The target is 3-deoxy-D-manno-octulosonic acid kinase from the Alteromonas/Salinimonas group, an enzyme that phosphorylates a sugar of the lipopolysaccharide core; the chain shown may be one domain of it.

Target sequence: MMIKQQILSSGHYVVFNDALISAPAGQHFKPEYWAQRQQILGHAKGRGTTLFIQHDDAQWVLRHYRRGGLIGKLVKDHYLYTGLENTRAFMEFRLLQTMRDKGLRVPTPVAAQVVKDKLRYRADLITVMIPGSEDLHSILCKREITDAQWQKVGCAIAQLHGAQVYHHDLNIRNIMLDQACQVWIIDFDRCYQRSGSGWKKENLARLHRSLEKEATRNNPFYYSAIAWQNIMKGYQA

The site centers on a target strand, Leu41 to His43, which continues into a loop at Ala44, Lys45 and Gly46. On one side lies a helix with Pro31, Glu32, Ala35 and Gln36. Nearby are Phe52 on the next strand, a stretch from Ser133 to Asp135, and the basic residue Arg173.

The binder is an 80-residue minibinder that covers this site mostly with strands.

Starting binder sequence: MEFEDYEALRFKYKVKNENGEEEDWETAILWPADADEEDEEIPFLLLTYDKDGNVVRRRRGVYYRSKHRVDVKEEPVELR

Structure prediction before any mutation:
Amino acid sequence: MMIKQQILSSGHYVVFNDALISAPAGQHFKPEYWAQRQQILGHAKGRGTTLFIQHDDAQWVLRHYRRGGLIGKLVKDHYLYTGLENTRAFMEFRLLQTMRDKGLRVPTPVAAQVVKDKLRYRADLITVMIPGSEDLHSILCKREITDAQWQKVGCAIAQLHGAQVYHHDLNIRNIMLDQACQVWIIDFDRCYQRSGSGWKKENLARLHRSLEKEATRNNPFYYSAIAWQNIMKGYQA
Amino acid sequence: MEFEDYEALRFKYKVKNENGEEEDWETAILWPADADEEDEEIPFLLLTYDKDGNVVRRRRGVYYRSKHRVDVKEEPVELR
């Protein structure tokens, strides 16, 4: 009874974790609500509107779904509505919750909203900020990691695939190492569960190509063929 | 030290004063205009303005791209 869903008004839907947020209203997805309470901590520079906010003892990430402008500089945040459960925000919320229920180290979803306007919608997602961590790309530009740590990377991907989750953008910027040397995977927008097993090799190949490409682009970059062998050892264990 | 050239996100909202009257306030996040989104560290200011444009709260922080987090610290408010 932890995950709840509500209709706030016609065309305005929310899904949320009742243990983390009490009865979210549309205002909780508005930056002005948090600004009024002096709870905004900053934002992530980039195309998306991503705000870091303080809520009690936790830090949350508020993300508005948007994509690059088609006519150069315009940013689009409207999406074609084909059903509530097909919306980007409800899909990502439910996928994250499913993975959390299976014990995977991924961001905990707090709440998501969909605001429908005619045949289109806008959407937002709130997640809990993951523990203090750094992405693998940045780490490898500065230092080696151990054989055991590479094996933990492989293990994390195996857990993802064991849950039948396809990560369409699996790369070393979406793999994080925390201060306890545990592996987290992030950025599940447009990810989904997929039947069968043949796609798992393709998903691994994407990560492999990411590592090889970055090794040619960065100096120093602490990666070698031995690292990949350790990833596969962890994956197959 | 303020940034010479900056970009900003601004959030406007209402605050009740001691007399119960609503006032228009604003919080802004400011960062260097020449900051590259590929930069590992991007400094920023969080400024809260009252209805008259006075800064009533000031915080300074850094966004760490590879860590997906910010660190922010309170600063004294000084009249200029």
């Amino acid at each position: 009874m932890m995950i709840k869903q509500q209709i706030l008004s016609s065309g305005h839907y929310v899904v949320f974790n009742d243990a983390l947020i009490s009865a979210p209203a549309g205002q909780h997805f508005k930056p002005e609500y948090w600004a009024q309470r002096q709870q905004i901590l900053g934002h992530a520079k980039g195309r998306g509107t991503t705000l870091f906010i303080q809520h009690d003892d936790a830090q949350w990430v508020l993300r508005h779904y948007r994509r690059g402008g088609l006519i150069g500089k315009l940013v689009k945040d409207h999406y074609l509505y084909t059903g509530l459960e097909n919306t980007r925000a409800f899909m990502e919320f439910r996928l994250l919750q499913t993975m959390r229920d299976k014990g995977l180290r991924v961001p905990t979803p707090v709440a998501a909203q969909v605001v429908k306007d005619k045949l289109r919608y806008r959407a937002d997602l709130i997640t809990v900020m993951i523990p203090g961590s750094e992405d693998l790309h940045s780490i490898l530009c500065k230092r080696e990691i151990t054989d055991a740590q590479w094996q933990k990377v492989g293990c994390a991907i195996a857990q993802l695939h064991g849950a039948q989750v396809y990560h369409h953008d699996l790369n070393i910027r979406n793999i994080m190492l925390d201060q306890a040397c545990q592996v987290w995977i992030i950025d599940f927008d447009r990810c989904y569960q997929r039947s069968g097993s043949g796609w798992k090799k393709e998903n691994l190949a994407r990560l492999h190509r990411s590592l090889e490409k970055e090794a040619t682009r960065n100096n120093p970059f602490y990666y070698s063929a031995i690292a990949w062998q350790n990833i596969m050892k962890g994956y197959q264990a | 030290m303020e940034f010479e050239d900056y970009e900003a996100l601004r959030f406007k909202y209402k605050v009740k004063n001691e007399n119960g009257e609503e006032e228009d306030w604003e919080t802004a996040i400011l960062w260097p205009a020449d900051a590259d989104e590929e930069d590992e560290e991007i400094p920023f200011l969080l400024l809260t303005y009252d209805k008259d444009g006075n800064v009533v709260r000031r915080r300074r922080g850094v966004y760490y791209r590879s860590k997906h987090r910010v660190d922010v610290k309170e600063e004294p408010v000084e009249l200029r």

Every structure here is a computer prediction, and the effect of each edit is inferred from how a structure prediction model rates the interface, not from any measurement. Each mutant is compared with the running best, which at first is the starting design.

## Trial 1: Trp31 to threonine

What happens when a large aromatic side chain becomes a small polar one? The edit is W31T. Trp31, on binder strand 2, packs against the target's His43 and Lys45.

Result: The predicted effect is neutral, and the running best stays as it was. Thr31 makes only slight contact with His43 and Lys45. The contacts alone don't explain why so much lost packing costs so little.

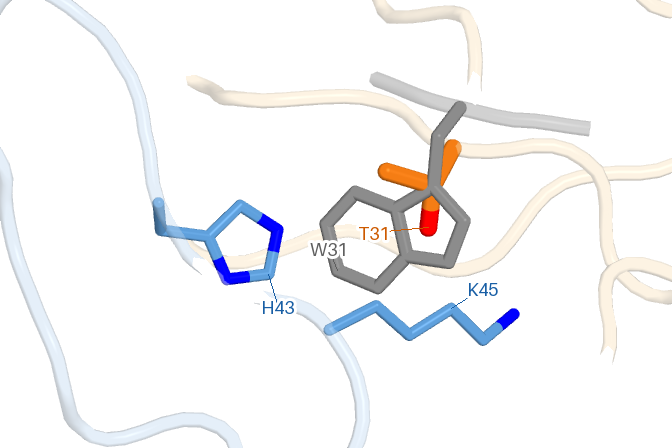
W31T beside target residues His43 and Lys45, with the old side chain gray, the new one orange and the target's residues blue. Only one of the repeated predictions is pictured each time, with dashes for its possible hydrogen bonds; the text goes by what most predictions agree on, which may be fewer bonds.

## Trial 2: two valines on strand 5

Can bulkier nonpolar side chains fill this area better? The mutant is V70F/V72L. Binder Val70 packs on the target's Leu41 and Phe52, and Val72 packs on Leu41.

Result: The mutant falls far behind in the prediction and is not kept. Phe70 still reaches Leu41 and Phe52 and adds Met129, while Leu72 stays on Leu41. More contact does not bring a gain here. Possibly the added bulk fits poorly, but the two edits came together and can't be judged apart.

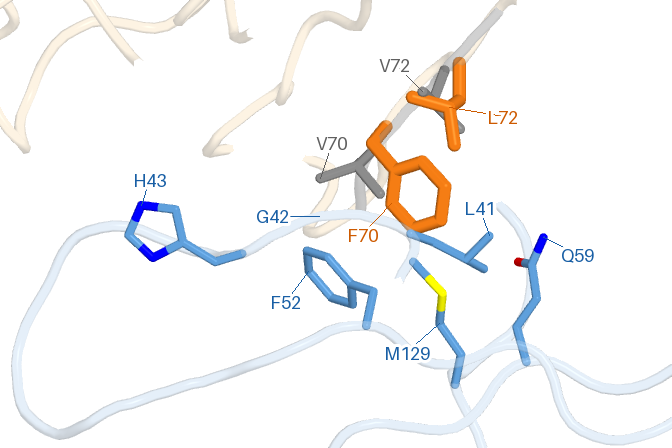
V70F/V72L near target residues Leu41, Phe52 and Met129.

## Trial 3: Phe44 to methionine

Does a flexible nonpolar chain serve as well as an aromatic ring? The edit is F44M. Phe44, on binder strand 3, packs on the target's Gly42.

Result: The edit is disfavored by the calculation, so Phe44 stays. Met44 touches both Gly42 and His43, yet the binder's Leu46 loses its packing on Ile40. A likely reason is the loss of the flat aromatic ring beside Gly42.

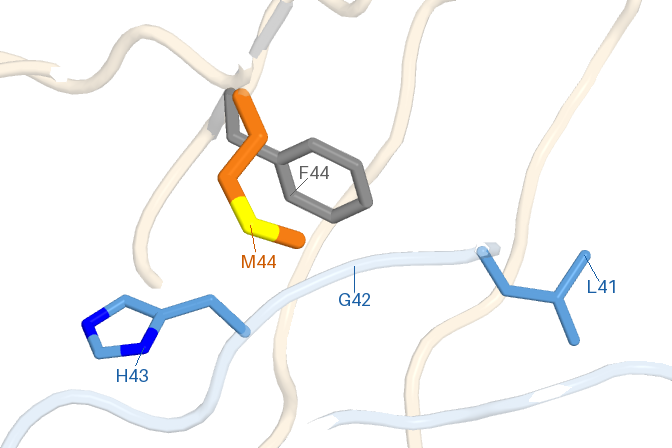
F44M against target residues Leu41, Gly42 and His43.

## Trial 4: Trp31 to leucine

If the side chain at 31 stays nonpolar but loses its rings, does the interface hold? The edit is W31L, again replacing the tryptophan that packs on target His43 and Lys45.

Result: A large predicted loss; the running best keeps Trp31. Leu31 only grazes His43, and the salt bridge between binder Glu7 and target Lys45 disappears. Losing that charge pairing may contribute. Lost packing by itself is a weak explanation, since Thr31 loses much of it too and comes out level.

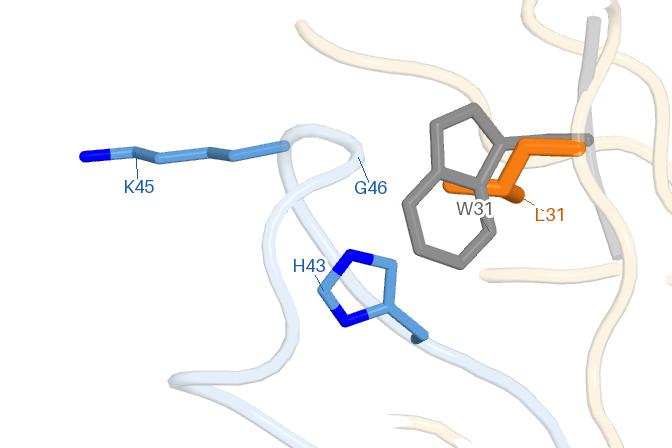
W31L near target residues His43, Lys45 and Gly46.

## Trial 5: Phe44 to tyrosine

What does one hydroxyl group add to the ring at 44? The edit is F44Y, at the strand 3 position where Phe44 packs on target Gly42.

Result: The edit comes out ahead in the prediction, and Tyr44 is carried forward. It packs on Leu41 and Gly42, and its side chain hydrogen-bonds to the backbone of Leu41. Elsewhere, binder Ser66 loses its hydrogen bond to target Ser138. The probable benefit is that tyrosine keeps the ring and adds a polar group that the target's backbone can satisfy.

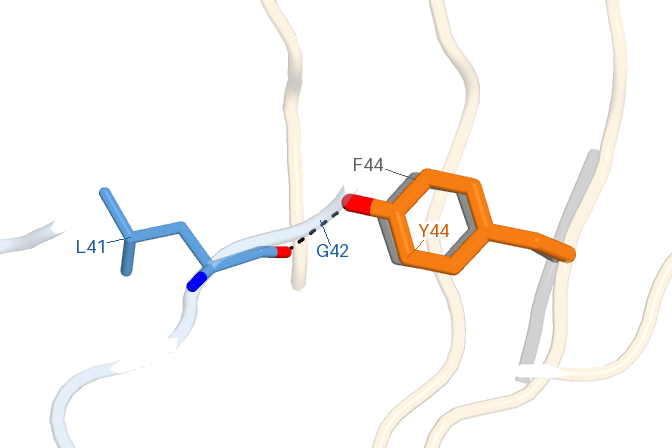
F44Y beside target residues Leu41 and Gly42.

## Trial 6: Tyr49 and Ser66

Can a residue away from the target and a loop residue at its edge change together? The mutant is Y49L/S66G. Tyr49, on strand 3, has no steady target contact. Ser66, in a loop, shares a backbone-to-backbone hydrogen bond with target Asp135.

Result: The predicted effect is positive, and both edits join the running best. Leu49 still has no steady contact, and Gly66 keeps the bond to Asp135. Around them, binder Glu40 gains a salt bridge with target Arg173, His68 a hydrogen bond to Asp135, and Trp31 packing on Lys45, while Arg57 loses its hydrogen bond to Gln38. That bond at 66 needs no side chain, which fits glycine being tolerated. Which edit brings the gain is unknown.

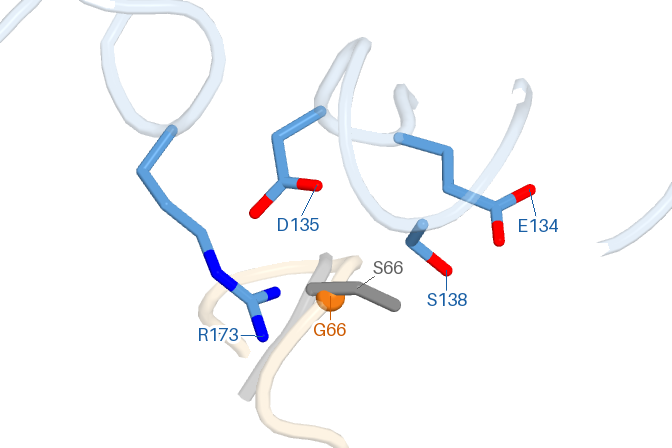
S66G near target residues Glu134, Asp135, Ser138 and Arg173.

## Trial 7: Glu37 and Leu46

Is a charged loop residue replaceable by a nonpolar one while a nearby leucine is trimmed? The mutant is E37M/L46V. Binder Glu37 packs on target Lys45 and Gly46; Leu46, on strand 3, packs on Leu41.

Result: The mutant comes out behind in the prediction and is dropped. Met37 keeps Gly46 but loses Lys45, and Val46 has only marginal contact with Ile40 and Leu41. Arg57 regains its hydrogen bond to Gln38. The shorter side chain at 46 and the lost negative charge near Lys45 could each matter; the pair does not separate them.

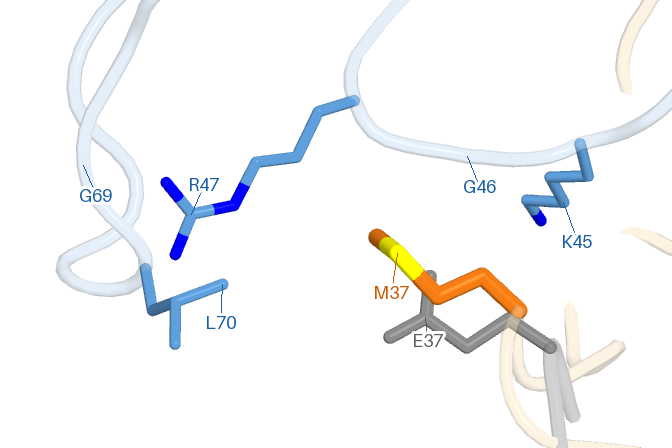
E37M near target residues Lys45, Gly46 and Leu70.

## Trial 8: Tyr63 to arginine

Would a long, positively charged chain do the work of a tyrosine? The edit is Y63R. Tyr63, on binder strand 4, packs on target Ala44 and Phe52.

Result: The edit is expected to hurt, so Tyr63 remains. Arg63 still packs on both residues, but Glu40 loses its salt bridge with Arg173, Ile42 its packing on Lys45, and His68 its hydrogen bond to the backbone of Arg173. A charged chain is probably a poorer partner for Phe52 than an aromatic ring.

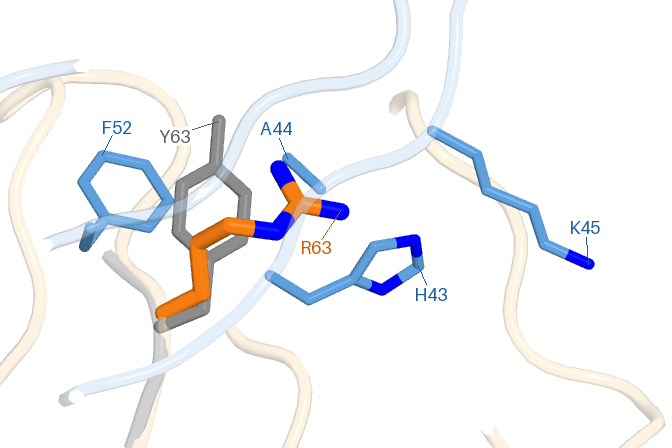
Y63R beside target residues Ala44, Lys45 and Phe52.

## Trial 9: Lys14 to histidine

Does the side chain matter where the backbone makes the contact? The edit is K14H. Lys14, on binder strand 1, uses its backbone to hydrogen-bond with target Gln36.

Result: The mutant ranks level with the running best, which does not change. His14 makes the same backbone hydrogen bond. Arg57 gains one to Gln38, and Trp31 loses its packing on Lys45. The even outcome fits a contact that doesn't rely on the side chain.

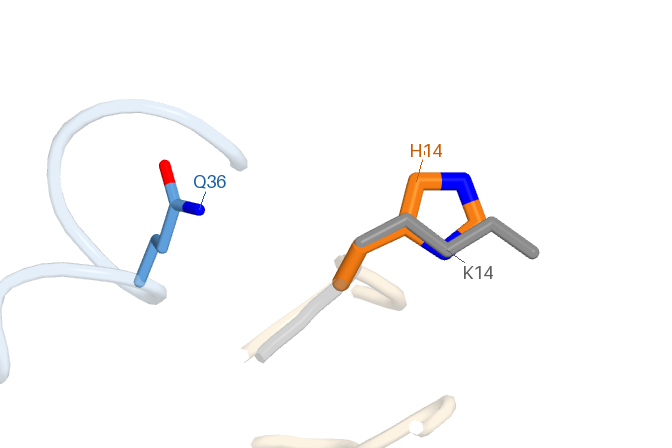
K14H beside target residue Gln36.

## Trial 10: Val70 to serine

What if the side chain at 70 becomes smaller and polar? The edit is V70S, at the strand 5 position that packs on target Leu41 and Phe52.

Result: A predicted loss, and Val70 stays. Ser70 keeps Phe52 but gives up Leu41. Arg57 and Arg59 each gain a hydrogen bond to Gln38, while Glu40 and Arg65 lose their contacts with Arg173. Serine is likely too small and polar to suit these two nonpolar neighbors.

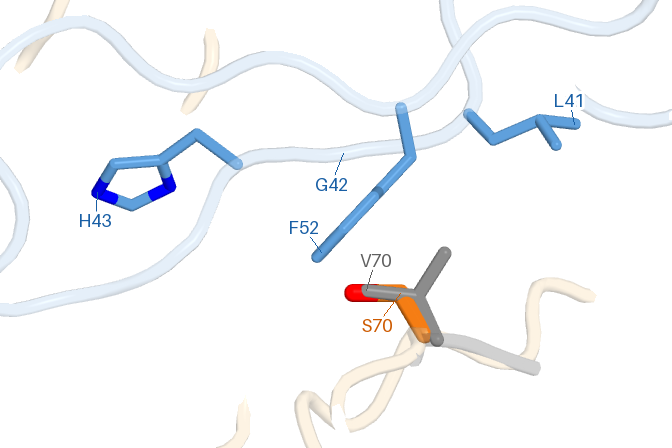
V70S near target residues Leu41 and Phe52.

## Trial 11: Tyr13 and Arg59

Can two hydrogen-bonding side chains give way to nonpolar ones? The mutant is Y13L/R59I. On strand 1, Tyr13 packs on target Ala35 and Gln36 and hydrogen-bonds to Gln38. On strand 4, Arg59 hydrogen-bonds to the backbone of Ile40.

Result: The pair is strongly disfavored by the calculation and is not kept. Leu13 still packs on Ala35 and Gln36 but has no hydrogen bond, and Ile59 has no steady target contact. Thr48 also loses its bond to Gln38, though Arg57 now packs there and bonds to its backbone. The lost polar contacts are a plausible cause, without showing which edit costs more.

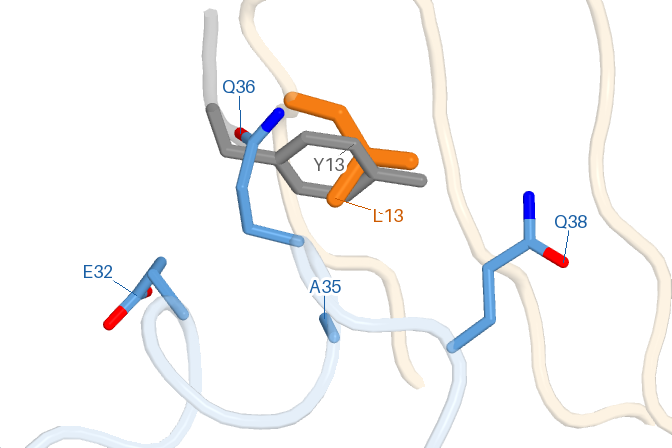
Y13L against target residues Ala35, Gln36 and Gln38.

## Trial 12: Trp31 and Ile42

How does the area around Lys45 respond when two neighbors shrink? The mutant is W31V/I42T. Binder Trp31 packs on target His43 and Lys45, and Ile42, on strand 3, packs on Lys45.

Result: The mutant is far behind in the prediction, so both residues stay. Val31 just brushes His43, and Thr42 has no steady contact. The salt bridge to Arg173 moves from Glu40 to Glu38, and Phe11 loses Ala35. Reduced cover over Lys45 may be part of the cause, but the pair leaves each share unknown.

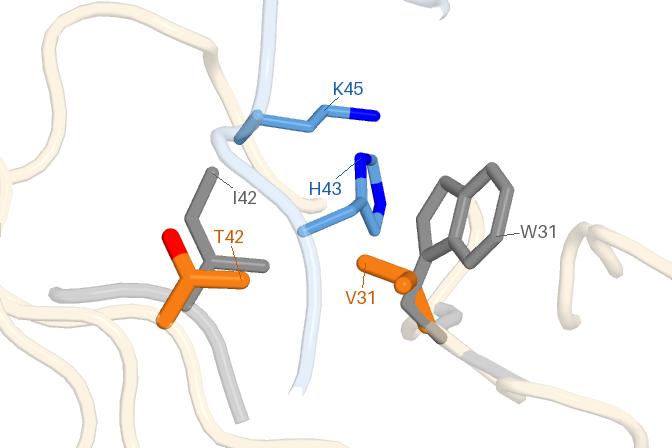
W31V/I42T near target residues His43 and Lys45.

## Trial 13: Ile42 to glutamine

Can the position facing Lys45 be polar instead? The edit is I42Q, replacing the isoleucine that packs on that target lysine.

Result: No clear change is predicted, and Ile42 is retained. Gln42 has little contact with Lys45. Arg57 gains a hydrogen bond to Gln38, while Arg59 and His68 lose theirs to the backbones of Ile40 and Arg173. Lys45 is itself polar and charged, which may be why a polar neighbor is tolerated.

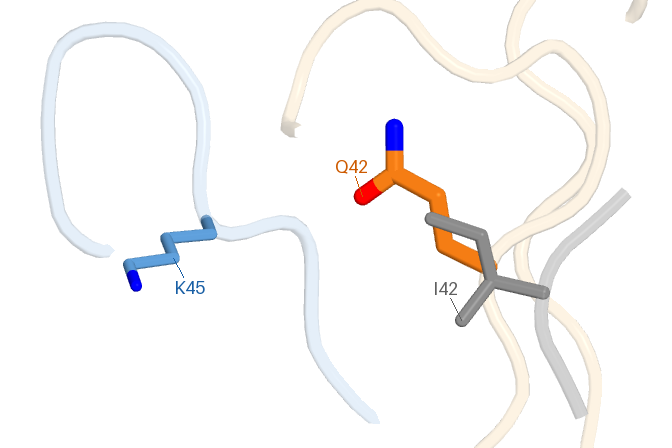
I42Q beside target residue Lys45.

## Trial 14: Thr48 and Val70

Does a phenylalanine at 70 fare differently with a smaller residue at 48? The mutant is T48S/V70F. On strand 3, Thr48 packs on and hydrogen-bonds to target Gln38; Val70 packs on Leu41 and Phe52.

Result: A large predicted loss, and neither edit is kept. Ser48 keeps the hydrogen bond but not the packing. Phe70 reaches Leu41, Gly42 and Phe52, while Phe11, Ile29 and Trp31 each lose a contact elsewhere. A large ring at 70 may disturb its surroundings, though Ser48 could share the blame.

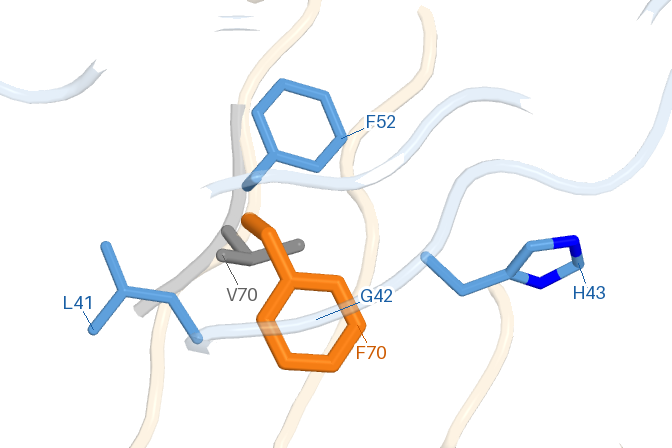
V70F near target residues Leu41, Gly42 and Phe52.

## Trial 15: Tyr63 to valine

Is a small nonpolar side chain enough at 63? The edit is Y63V, where Tyr63 packs on target Ala44 and Phe52.

Result: The predicted effect is negative, and Tyr63 is kept. Val63 holds Phe52 but loses Ala44, and Ile42 loses its packing on Lys45. Valine's smaller size, with no aromatic ring, is a reasonable explanation.

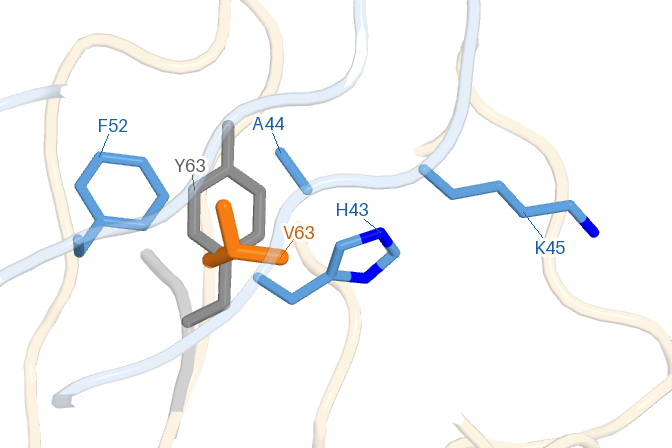
Y63V beside target residues Ala44 and Phe52.

## Trial 16: Glu40 and Leu46

What if a loop acid turns nonpolar and a leucine becomes a ring? The mutant is E40I/L46F. Binder Glu40 forms a salt bridge with target Arg173, and Leu46 packs on Leu41.

Result: The mutant is expected to hurt badly, and the running best stands. The model can't place either new side chain with confidence, so their contacts can't be read. Loss of the charge pairing with Arg173 is one possible factor; the excess size of Phe46 is another.

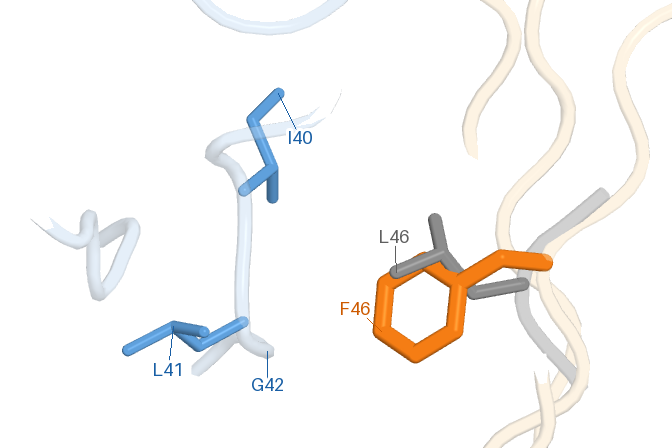
L46F near target residues Ile40, Leu41 and Gly42.

## The best design

The overall best is the starting design with F44Y/Y49L/S66G. It comes out far ahead of the start in the prediction, and its modelled interface is confident. Whether it really binds is unknown.

Final binder sequence: MEFEDYEALRFKYKVKNENGEEEDWETAILWPADADEEDEEIPYLLLTLDKDGNVVRRRRGVYYRGKHRVDVKEEPVELR

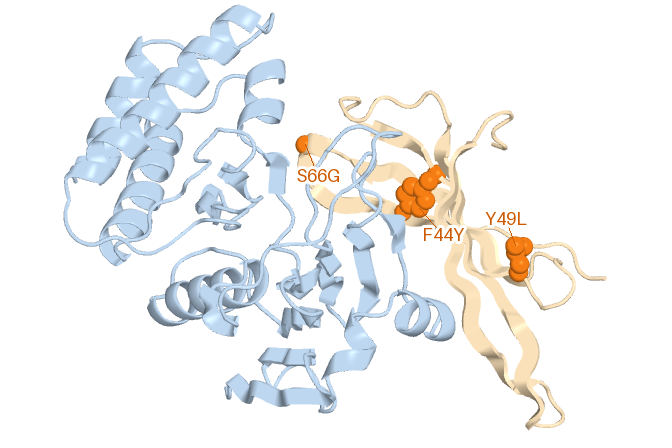
The whole predicted complex, with the target pale blue, the binder pale orange and the side chains that differ from the start shown as orange spheres.

## What this target wants from a binder

The predictions favor a tyrosine at binder position 44, where a ring and a hydroxyl group meet target Leu41 and Gly42. They also favor tyrosine at 63, against Ala44 and Phe52; both arginine and valine fall behind there. At 70, valine suits Leu41 and Phe52 better than serine, and phenylalanine fails in both pairs that include it. Leu46 is best left alone, although its variants were only tried alongside other edits.

Polar contacts deserve the same care. Tyr13 and Arg59 hydrogen-bond to Gln38 and to the backbone of Ile40, and losing both together is costly. Acidic Glu7 and Glu40 suit basic Lys45 and Arg173, though neither was tested alone.

Some positions are more forgiving. At 14 the backbone makes the contact, so histidine does as well as lysine. Glutamine is tolerated at 42. Position 31 is harder to read: threonine matches tryptophan, leucine is far worse, and valine fails in a pair.

What to avoid, then, is extra bulk at 70, a charged or small side chain at 63, and trading several polar contacts for nonpolar ones at once. More contact is not always better: several mutants touch more of the target and still fall behind.